Designing a nanobody against an ABM domain protein

The target is an ABM domain-containing protein from Actinomycetes, possibly one domain of the full protein. The nanobody is modelled against a site formed by helices, neighbouring strands and the N-terminal loop.

Target sequence: MTNSTSAAVPNTPVVPDVDVPVTVINTMSVPAAQRDLFLQRWRDSAQYMAAAPGFRRTRMFQAVGEAAEAVFVNVGDWDSGTSLRNALGTPEWRELTLRIQNDLDLTARPMIYHLALELAPGDVLSR

Starting nanobody: QVQLQESGGGLVQAGGSLRLSCAASGQDVSNYDMGWFRQAPGKEREFVALITSSGDSPYYADSVQGRFTISRDNAETTVYLQMNSLKPEDTAVYYCAALPAAEYSLIGAPAYWGQGTQVTVSS

A model of the two together, with the target as the first chain:
Amino acid sequence: MTNSTSAAVPNTPVVPDVDVPVTVINTMSVPAAQRDLFLQRWRDSAQYMAAAPGFRRTRMFQAVGEAAEAVFVNVGDWDSGTSLRNALGTPEWRELTLRIQNDLDLTARPMIYHLALELAPGDVLSR
Amino acid sequence: QVQLQESGGGLVQAGGSLRLSCAASGQDVSNYDMGWFRQAPGKEREFVALITSSGDSPYYADSVQGRFTISRDNAETTVYLQMNSLKPEDTAVYYCAALPAAEYSLIGAPAYWGQGTQVTVSS
């Protein structure tokens, strides 16, 4: 996304200030030549997140196959929307995100979720 | 489109003071946090100071705590960095940035940068 046509409000979802678990799912792509740098910068962000209060876990998935772009999905689980919002509001996080923006031709489409359904082997869904 | 313009840089002797200004134009940045970053020759850009969109919550890098003060005006269109007790180690290009507020700051949220202003502190 460029800033040339944007209003002053960012084009990413608002992280809700709620005391219930949230999951961030962020679909991202970079030019294939930037794959290694992307993963390096994401590791820095993941290290920060791992130390933040309320962080549960994060998983990075890389799309299979070869293409001009490297495509990833990150799934991050947090104890609450409030805890995620607090982690995002620090100067350290701001520096990390600015470095990502400056170093990479990143396209990212994050969204915030609540768990709606989960089924594991042996589970039976109720009527 | 947001445009940021820094001013107030220059040459100052160690122990002196400078006041940097950053004016935002184009679009309203009232919902953005505003910050200052700096880059010395041969080093990566580093965080200096941040003030939230409300103006109530300033944050500082350890290296400048107690010497620098960030503030913003009531219209939230100009951000200031008062730099006191300057040291040669403060020599850098200083950049103003408009950063998404915390509730928007997932990776993918855009930030805006100024062109930078040179601060040189002589011994």

All structures and binding outcomes here are computer predictions, not measurements. Residues belong to the nanobody unless labelled as the target's.

1. Asp33→Asn/Leu50→Ala/Tyr59→Arg alters CDR1 and CDR2. Asp33 forms a salt bridge with target Arg94, Leu50 grazes that arginine, and Tyr59 rests on target Pro91. Predicted affinity decreases sharply from the starting design. The variant cannot be placed reliably, but losing the charge pair is a plausible cause.

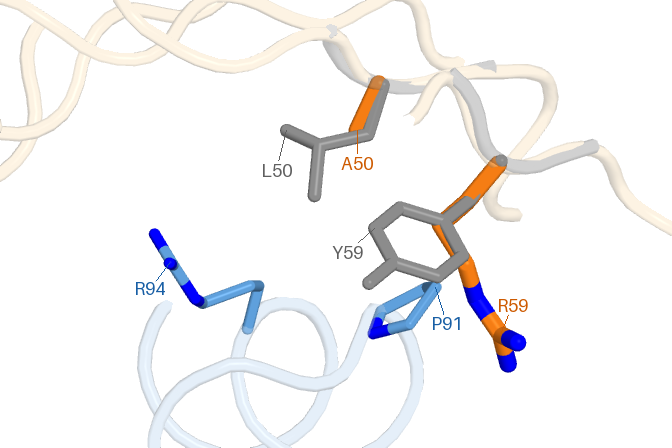
Tyr59→Arg/Leu50→Ala is overlaid on the earlier pose near target Pro91 and Arg94, with old side chains gray, new ones orange and target residues blue. The close-ups each come from a single predicted structure, whose polar contacts are dashed; the text follows the consensus of the predictions, so the two can differ.

2. Ala109→His/Tyr112→Ser changes CDR3, where Ala109 lies against target Thr12 and Tyr112 has no steady partner. The pair is predicted to diminish binding. No dependable pose emerges; histidine may be too bulky for the alanine's place.

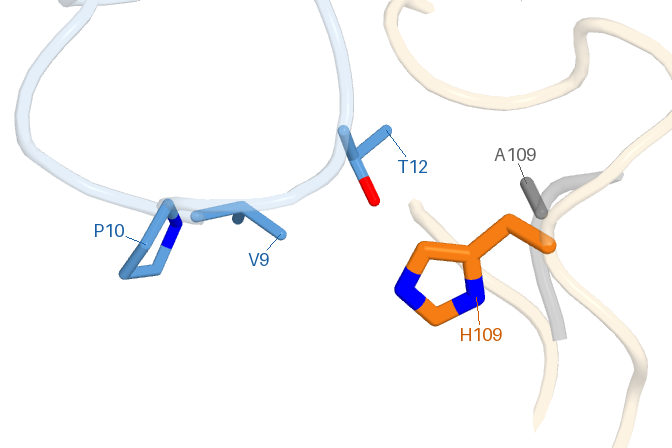
Ala109→His is shown with target Val9, Pro10 and Thr12.

3. Tyr59→Thr/Tyr112→Phe removes the ring on target Pro91 and the hydroxyl of the unengaged Tyr112. Predicted affinity is essentially unchanged, and the starting design is retained. Thr59 only brushes target Pro91, while Asp28 gains a backbone hydrogen bond with target Ala8. The ring at 59 seems dispensable.

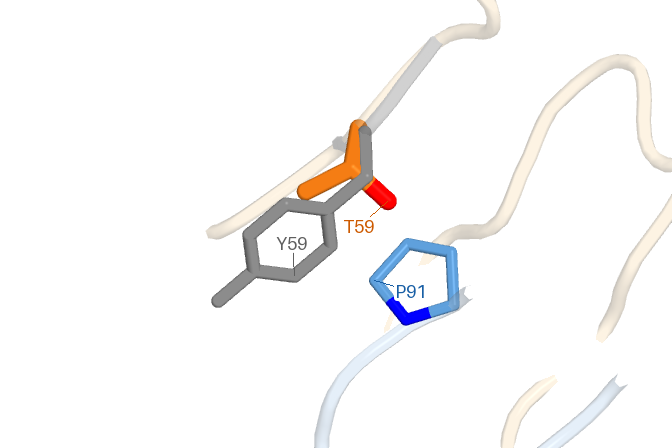
Tyr59→Thr appears beside target Pro91.

4. Gln27→Ile/Ser105→Trp/Ala111→Glu spans CDR1 and CDR3. Gln27 grazes target Ala7, Ser105's backbone bonds to target Trp93, and Ala111 contacts target Leu98 and Gln101. Predicted affinity decreases. With no reliable pose, crowding by the larger tryptophan or glutamate is only a guess.

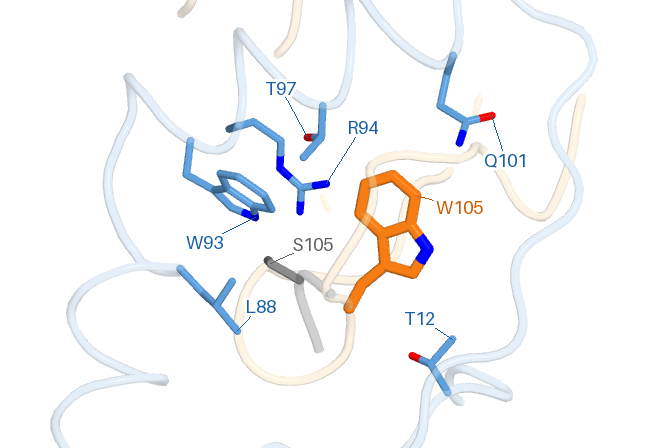
Ser105→Trp is drawn among target Leu88, Trp93, Arg94 and Thr97.

5. Asp28→Asn/Pro110→Ala/Tyr112→Met affects peripheral residues: Asp28 skims target Ala8, Pro110 skims target Pro10 and Gln101, and Tyr112 is unengaged. These mutations are predicted to diminish binding. The pose is uncertain, and such faint contacts explain little.

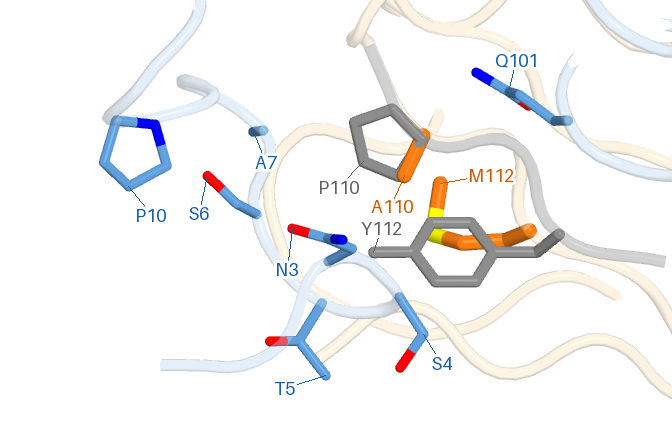
Pro110→Ala/Tyr112→Met is shown with target Ala7, Pro10 and Gln101.

6. Asn31→Asp/Leu99→Ile changes a CDR1 residue grazing target Val9 and a CDR3 residue against target Arg94 and Leu98. Predicted affinity increases, making this the best design so far. Ile99 keeps both partners and Asp31 stays marginal. Tyr32 and Pro100 gain contact with target Val9, although Leu106 loses target Ile112. The β-branched isoleucine may steady CDR3, but either mutation could be responsible.

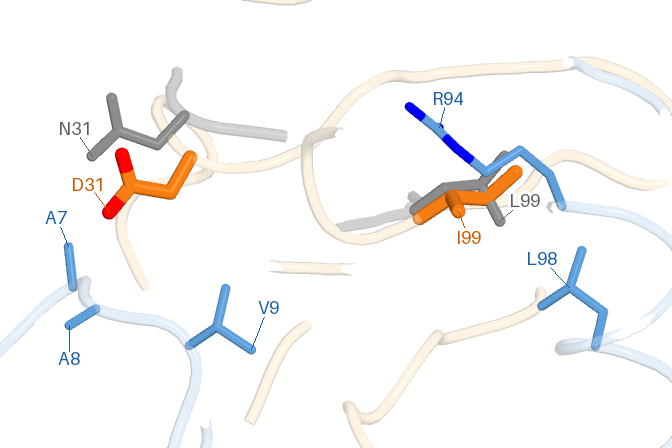
Leu99→Ile/Asn31→Asp appears with target Val9, Arg94 and Leu98.

7. Tyr59→Phe/Glu103→Ile alters the ring on target Pro91 and a CDR3 glutamate that pairs with target Arg85, touches target Val14 and shares a backbone bond with target Val15. Predicted affinity decreases greatly, and no trustworthy pose remains. Since position 59 tolerates threonine, the lost salt bridge is the likelier cause.

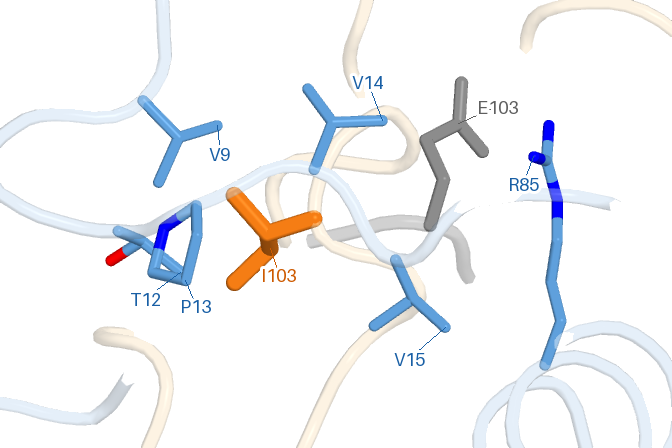
Glu103→Ile is overlaid on the earlier pose near target Val14, Val15 and Arg85.

8. Asp28→Thr/Asp31→Asn/Pro110→Arg replaces two CDR1 acids that brush the target's N-terminal loop and a proline against target Val9 and Pro10. The combination is predicted to boost binding and is carried forward. Thr28 touches target Thr5 and makes backbone bonds with target Ser6 and Ala8. The restored Asn31 bonds to the backbone of target Ala8, and Arg110's backbone bonds to target Asn11. Nearby packing moves from target Val9 to target Pro10. Added hydrogen bonding along this loop may explain the gain.

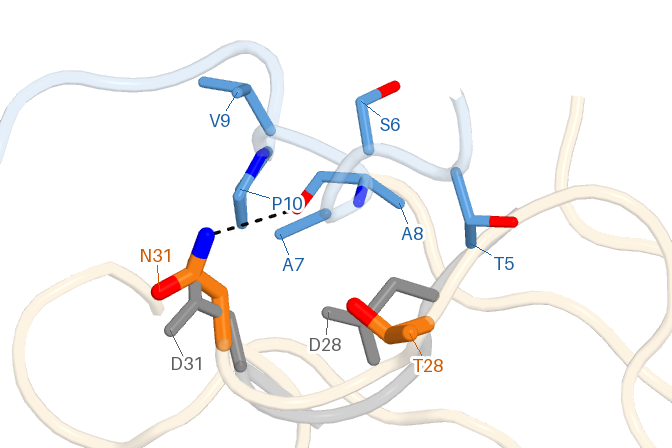
Asp31→Asn/Asp28→Thr is drawn along target Thr5 through Pro10.

9. Gly55→Asp/Asp56→Gly/Ala109→Gly swaps two unengaged CDR2 residues and removes the methyl from the alanine against target Thr12. Predicted affinity increases, and all three mutations are kept. The pose shifts: Gly109 forms a backbone bond with target Ala108 in a strand, framework Phe37 and Arg45 reach target Asn102, and Thr28 loses its backbone bonds. Glycine's small size and flexibility may let CDR3 approach the strand, though the swap could also contribute.

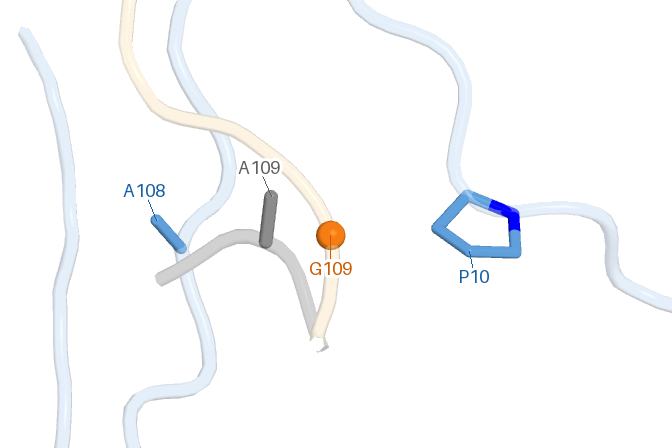
Ala109→Gly is shown near target Pro10 and Ala108, with the old binder overlaid on the new pose.

10. Leu50→Asp/Tyr104→Trp/Ala111→Ser comes next. Leu50 now rests on target Leu98 and Ala111 on target Gln101. Tyr104 lies against target Arg85 and Gly89, with backbone bonds to target Val15 and Leu88. Predicted affinity decreases steeply. Asp50 pairs with target Arg94 and Ser111 bonds to target Gln101, but Trp104, Ser105 and Ile107 lose backbone bonds to target Leu88, Trp93 and Asn26, respectively. The new polar contacts apparently cannot offset a poorly seated CDR3.

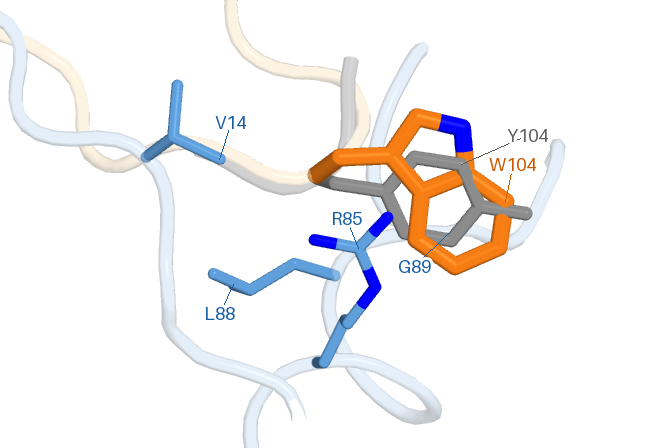
Tyr104→Trp appears with target Arg85, Leu88 and Gly89.

11. Asn31→Lys/Gly108→Pro changes an asparagine now skimming the target's N-terminal loop and a CDR3 glycine whose backbone bonds to target Thr12. This is predicted to diminish binding severely. Lys31 stays marginal, Pro108 meets target Thr97 and Gln101 instead, and Tyr104 loses its bond to target Val15 and its packing against target Arg85. Proline, rigid and lacking an amide hydrogen, probably reshapes CDR3.

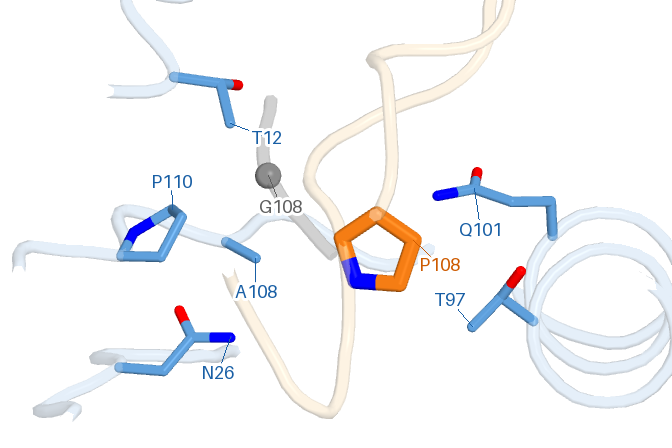
Gly108→Pro is drawn with target Thr12, Thr97 and Gln101.

12. Ala101→Pro/Ala102→Val replaces two CDR3 alanines, the first unengaged and the second against target Thr97. Predicted affinity increases, and this becomes the best design so far. Val102 keeps that contact and adds a backbone bond to target Trp93, while Ser105 leaves target Thr12. Pro101 has no steady partner, so the pair may work by stiffening the loop in a suitable shape.

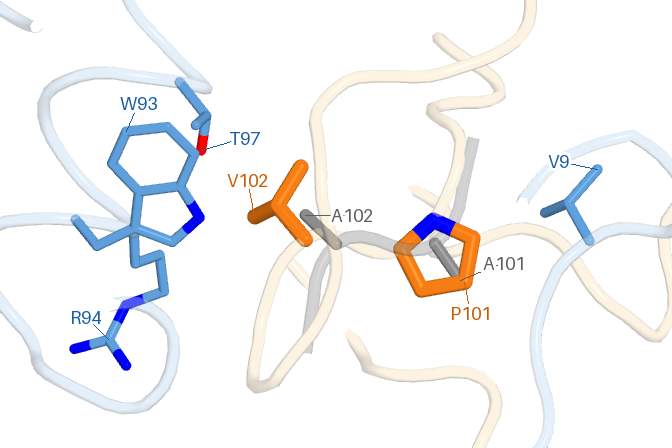
Ala102→Val/Ala101→Pro is shown with target Trp93, Arg94 and Thr97.

13. Leu106→Ile/Gly109→Trp alters a leucine nestled among target Val24, Leu88, Pro110 and Ile112, and the glycine bonded to target Ala108. A large decrease in predicted affinity follows, with no credible pose. Tryptophan, like histidine earlier, may be too big at 109, and isoleucine may fit the hydrophobic pocket less well.

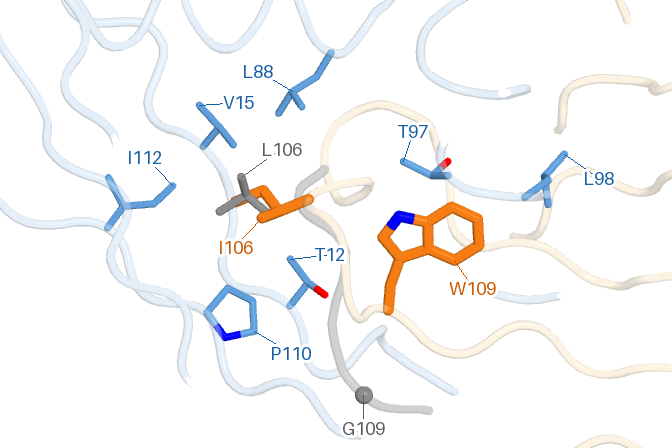
Leu106→Ile/Gly109→Trp appears with target Leu88, Pro110 and Ile112.

14. Tyr104→Asn/Arg110→Asp removes the ring against target Arg85 and Gly89 and reverses a charge that grazes target Leu106 and Thr107. Predicted affinity decreases. Asp110 gains a hydrogen bond to target Thr107 and a salt bridge with target Arg109, but Asn104 retains only the backbone bond with target Leu88. Lost aromatic packing may outweigh those gains.

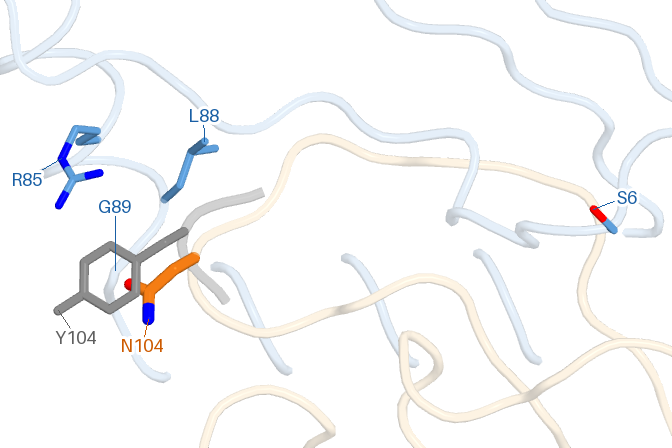
Tyr104→Asn is drawn beside target Arg85, Leu88 and Gly89.

15. Tyr104→Asp/Ser105→Asn/Arg110→Lys changes the same two residues, plus the serine whose backbone bonds to target Trp93. The set is predicted to diminish binding greatly. Asp104 pairs with target Arg85, Asn105 adds a bond to target Arg94, and Lys110 stays peripheral. A salt bridge seems a poor substitute for the tyrosine's packing and backbone bond.

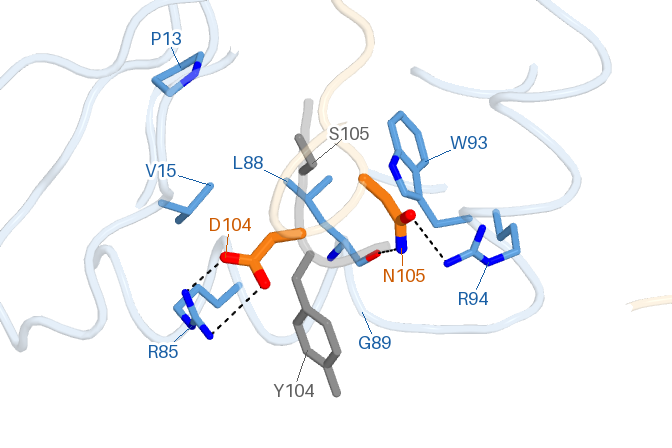
Ser105→Asn/Tyr104→Asp is shown with target Arg85, Trp93 and Arg94.

16. Val102→Leu/Ser105→Tyr/Leu106→Asn enlarges two residues bonded to target Trp93 and replaces the pocket leucine. Predicted affinity decreases sharply. In a shifted pose, Leu102 meets target Arg94 and Thr97, Tyr105 meets target Pro110, and both bonds disappear. Asn106 merely brushes target Thr12, probably because a polar amide suits the greasy pocket poorly, though the added bulk nearby may matter too.

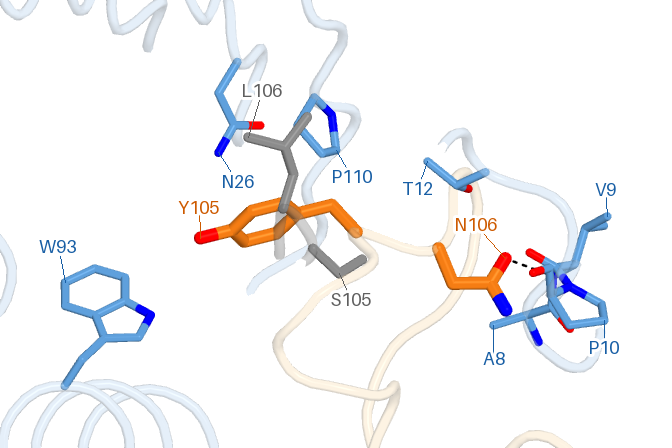
Leu106→Asn/Ser105→Tyr appears near target Thr12, Trp93 and Pro110, with the old binder overlaid on the new pose.

17. Ile99→Gln/Ala111→Tyr changes the base of CDR3, where Ile99 lies against target Leu98 and Gln101 and Ala111 grazes the latter. These mutations are predicted to diminish binding strongly. Gln99 bonds to target Arg94 and Thr97, and Tyr111 covers target Thr97, Leu98 and Gln101. However, the pose moves, and Phe37 and Arg45 lose contacts with target Asn102. The local gains seem to come at the expense of overall fit.

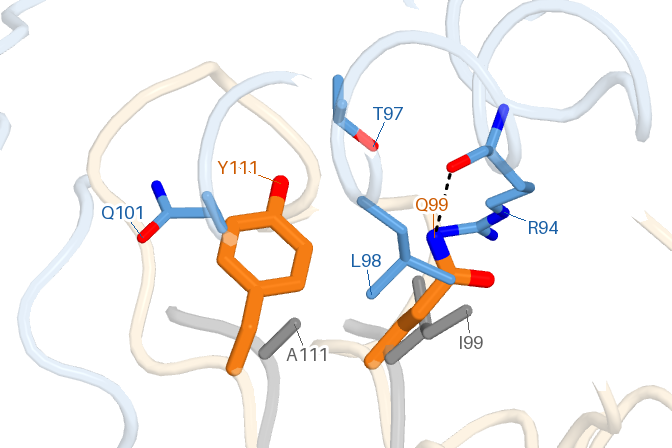
Ile99→Gln/Ala111→Tyr is drawn near target Arg94, Thr97, Leu98 and Gln101, with the old binder overlaid on the new pose.

The best design overall comes from trial 12 and carries Asp28→Thr/Gly55→Asp/Asp56→Gly/Leu99→Ile/Ala101→Pro/Ala102→Val/Ala109→Gly/Pro110→Arg. Its predicted affinity is far above that of the start, and its interface is modelled with confidence.

Final nanobody: QVQLQESGGGLVQAGGSLRLSCAASGQTVSNYDMGWFRQAPGKEREFVALITSSDGSPYYADSVQGRFTISRDNAETTVYLQMNSLKPEDTAVYYCAAIPPVEYSLIGGRAYWGQGTQVTVSS

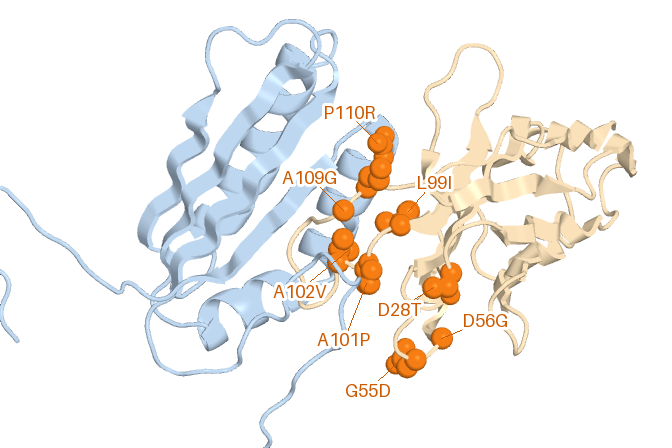
The final complex shows the target in pale blue and the nanobody in pale orange, with side chains that differ from the start as orange spheres.

The predictions favor an interface carried by CDR3. It calls for leucine at 106 in the target's hydrophobic pocket, isoleucine at 107 against target Trp93, Thr97 and Ile100, and tyrosine at 104 over target Arg85 and Gly89. Backbone bonds from 102, 104, 105, 107 and 109 hold the loop in place. Its shape appears best served by small residues at 105 and 111, glycines at 108 and 109, proline at 101 and branched hydrophobic residues at 99 and 102, although none is tested alone. Around it, Phe47 and Leu50 cover target Leu98, while Phe37, Arg45 and Trp113 meet target Asn102. The acids Glu44 and Glu103 pair with target Arg99 and Arg94, respectively.

The predictions disfavor bulk at 105, 109 or 111, proline at 108 and loss of the acid at 103. They also disfavor trading packing at 50, 99, 104 or 106 for strongly polar side chains, even when new hydrogen bonds or salt bridges appear.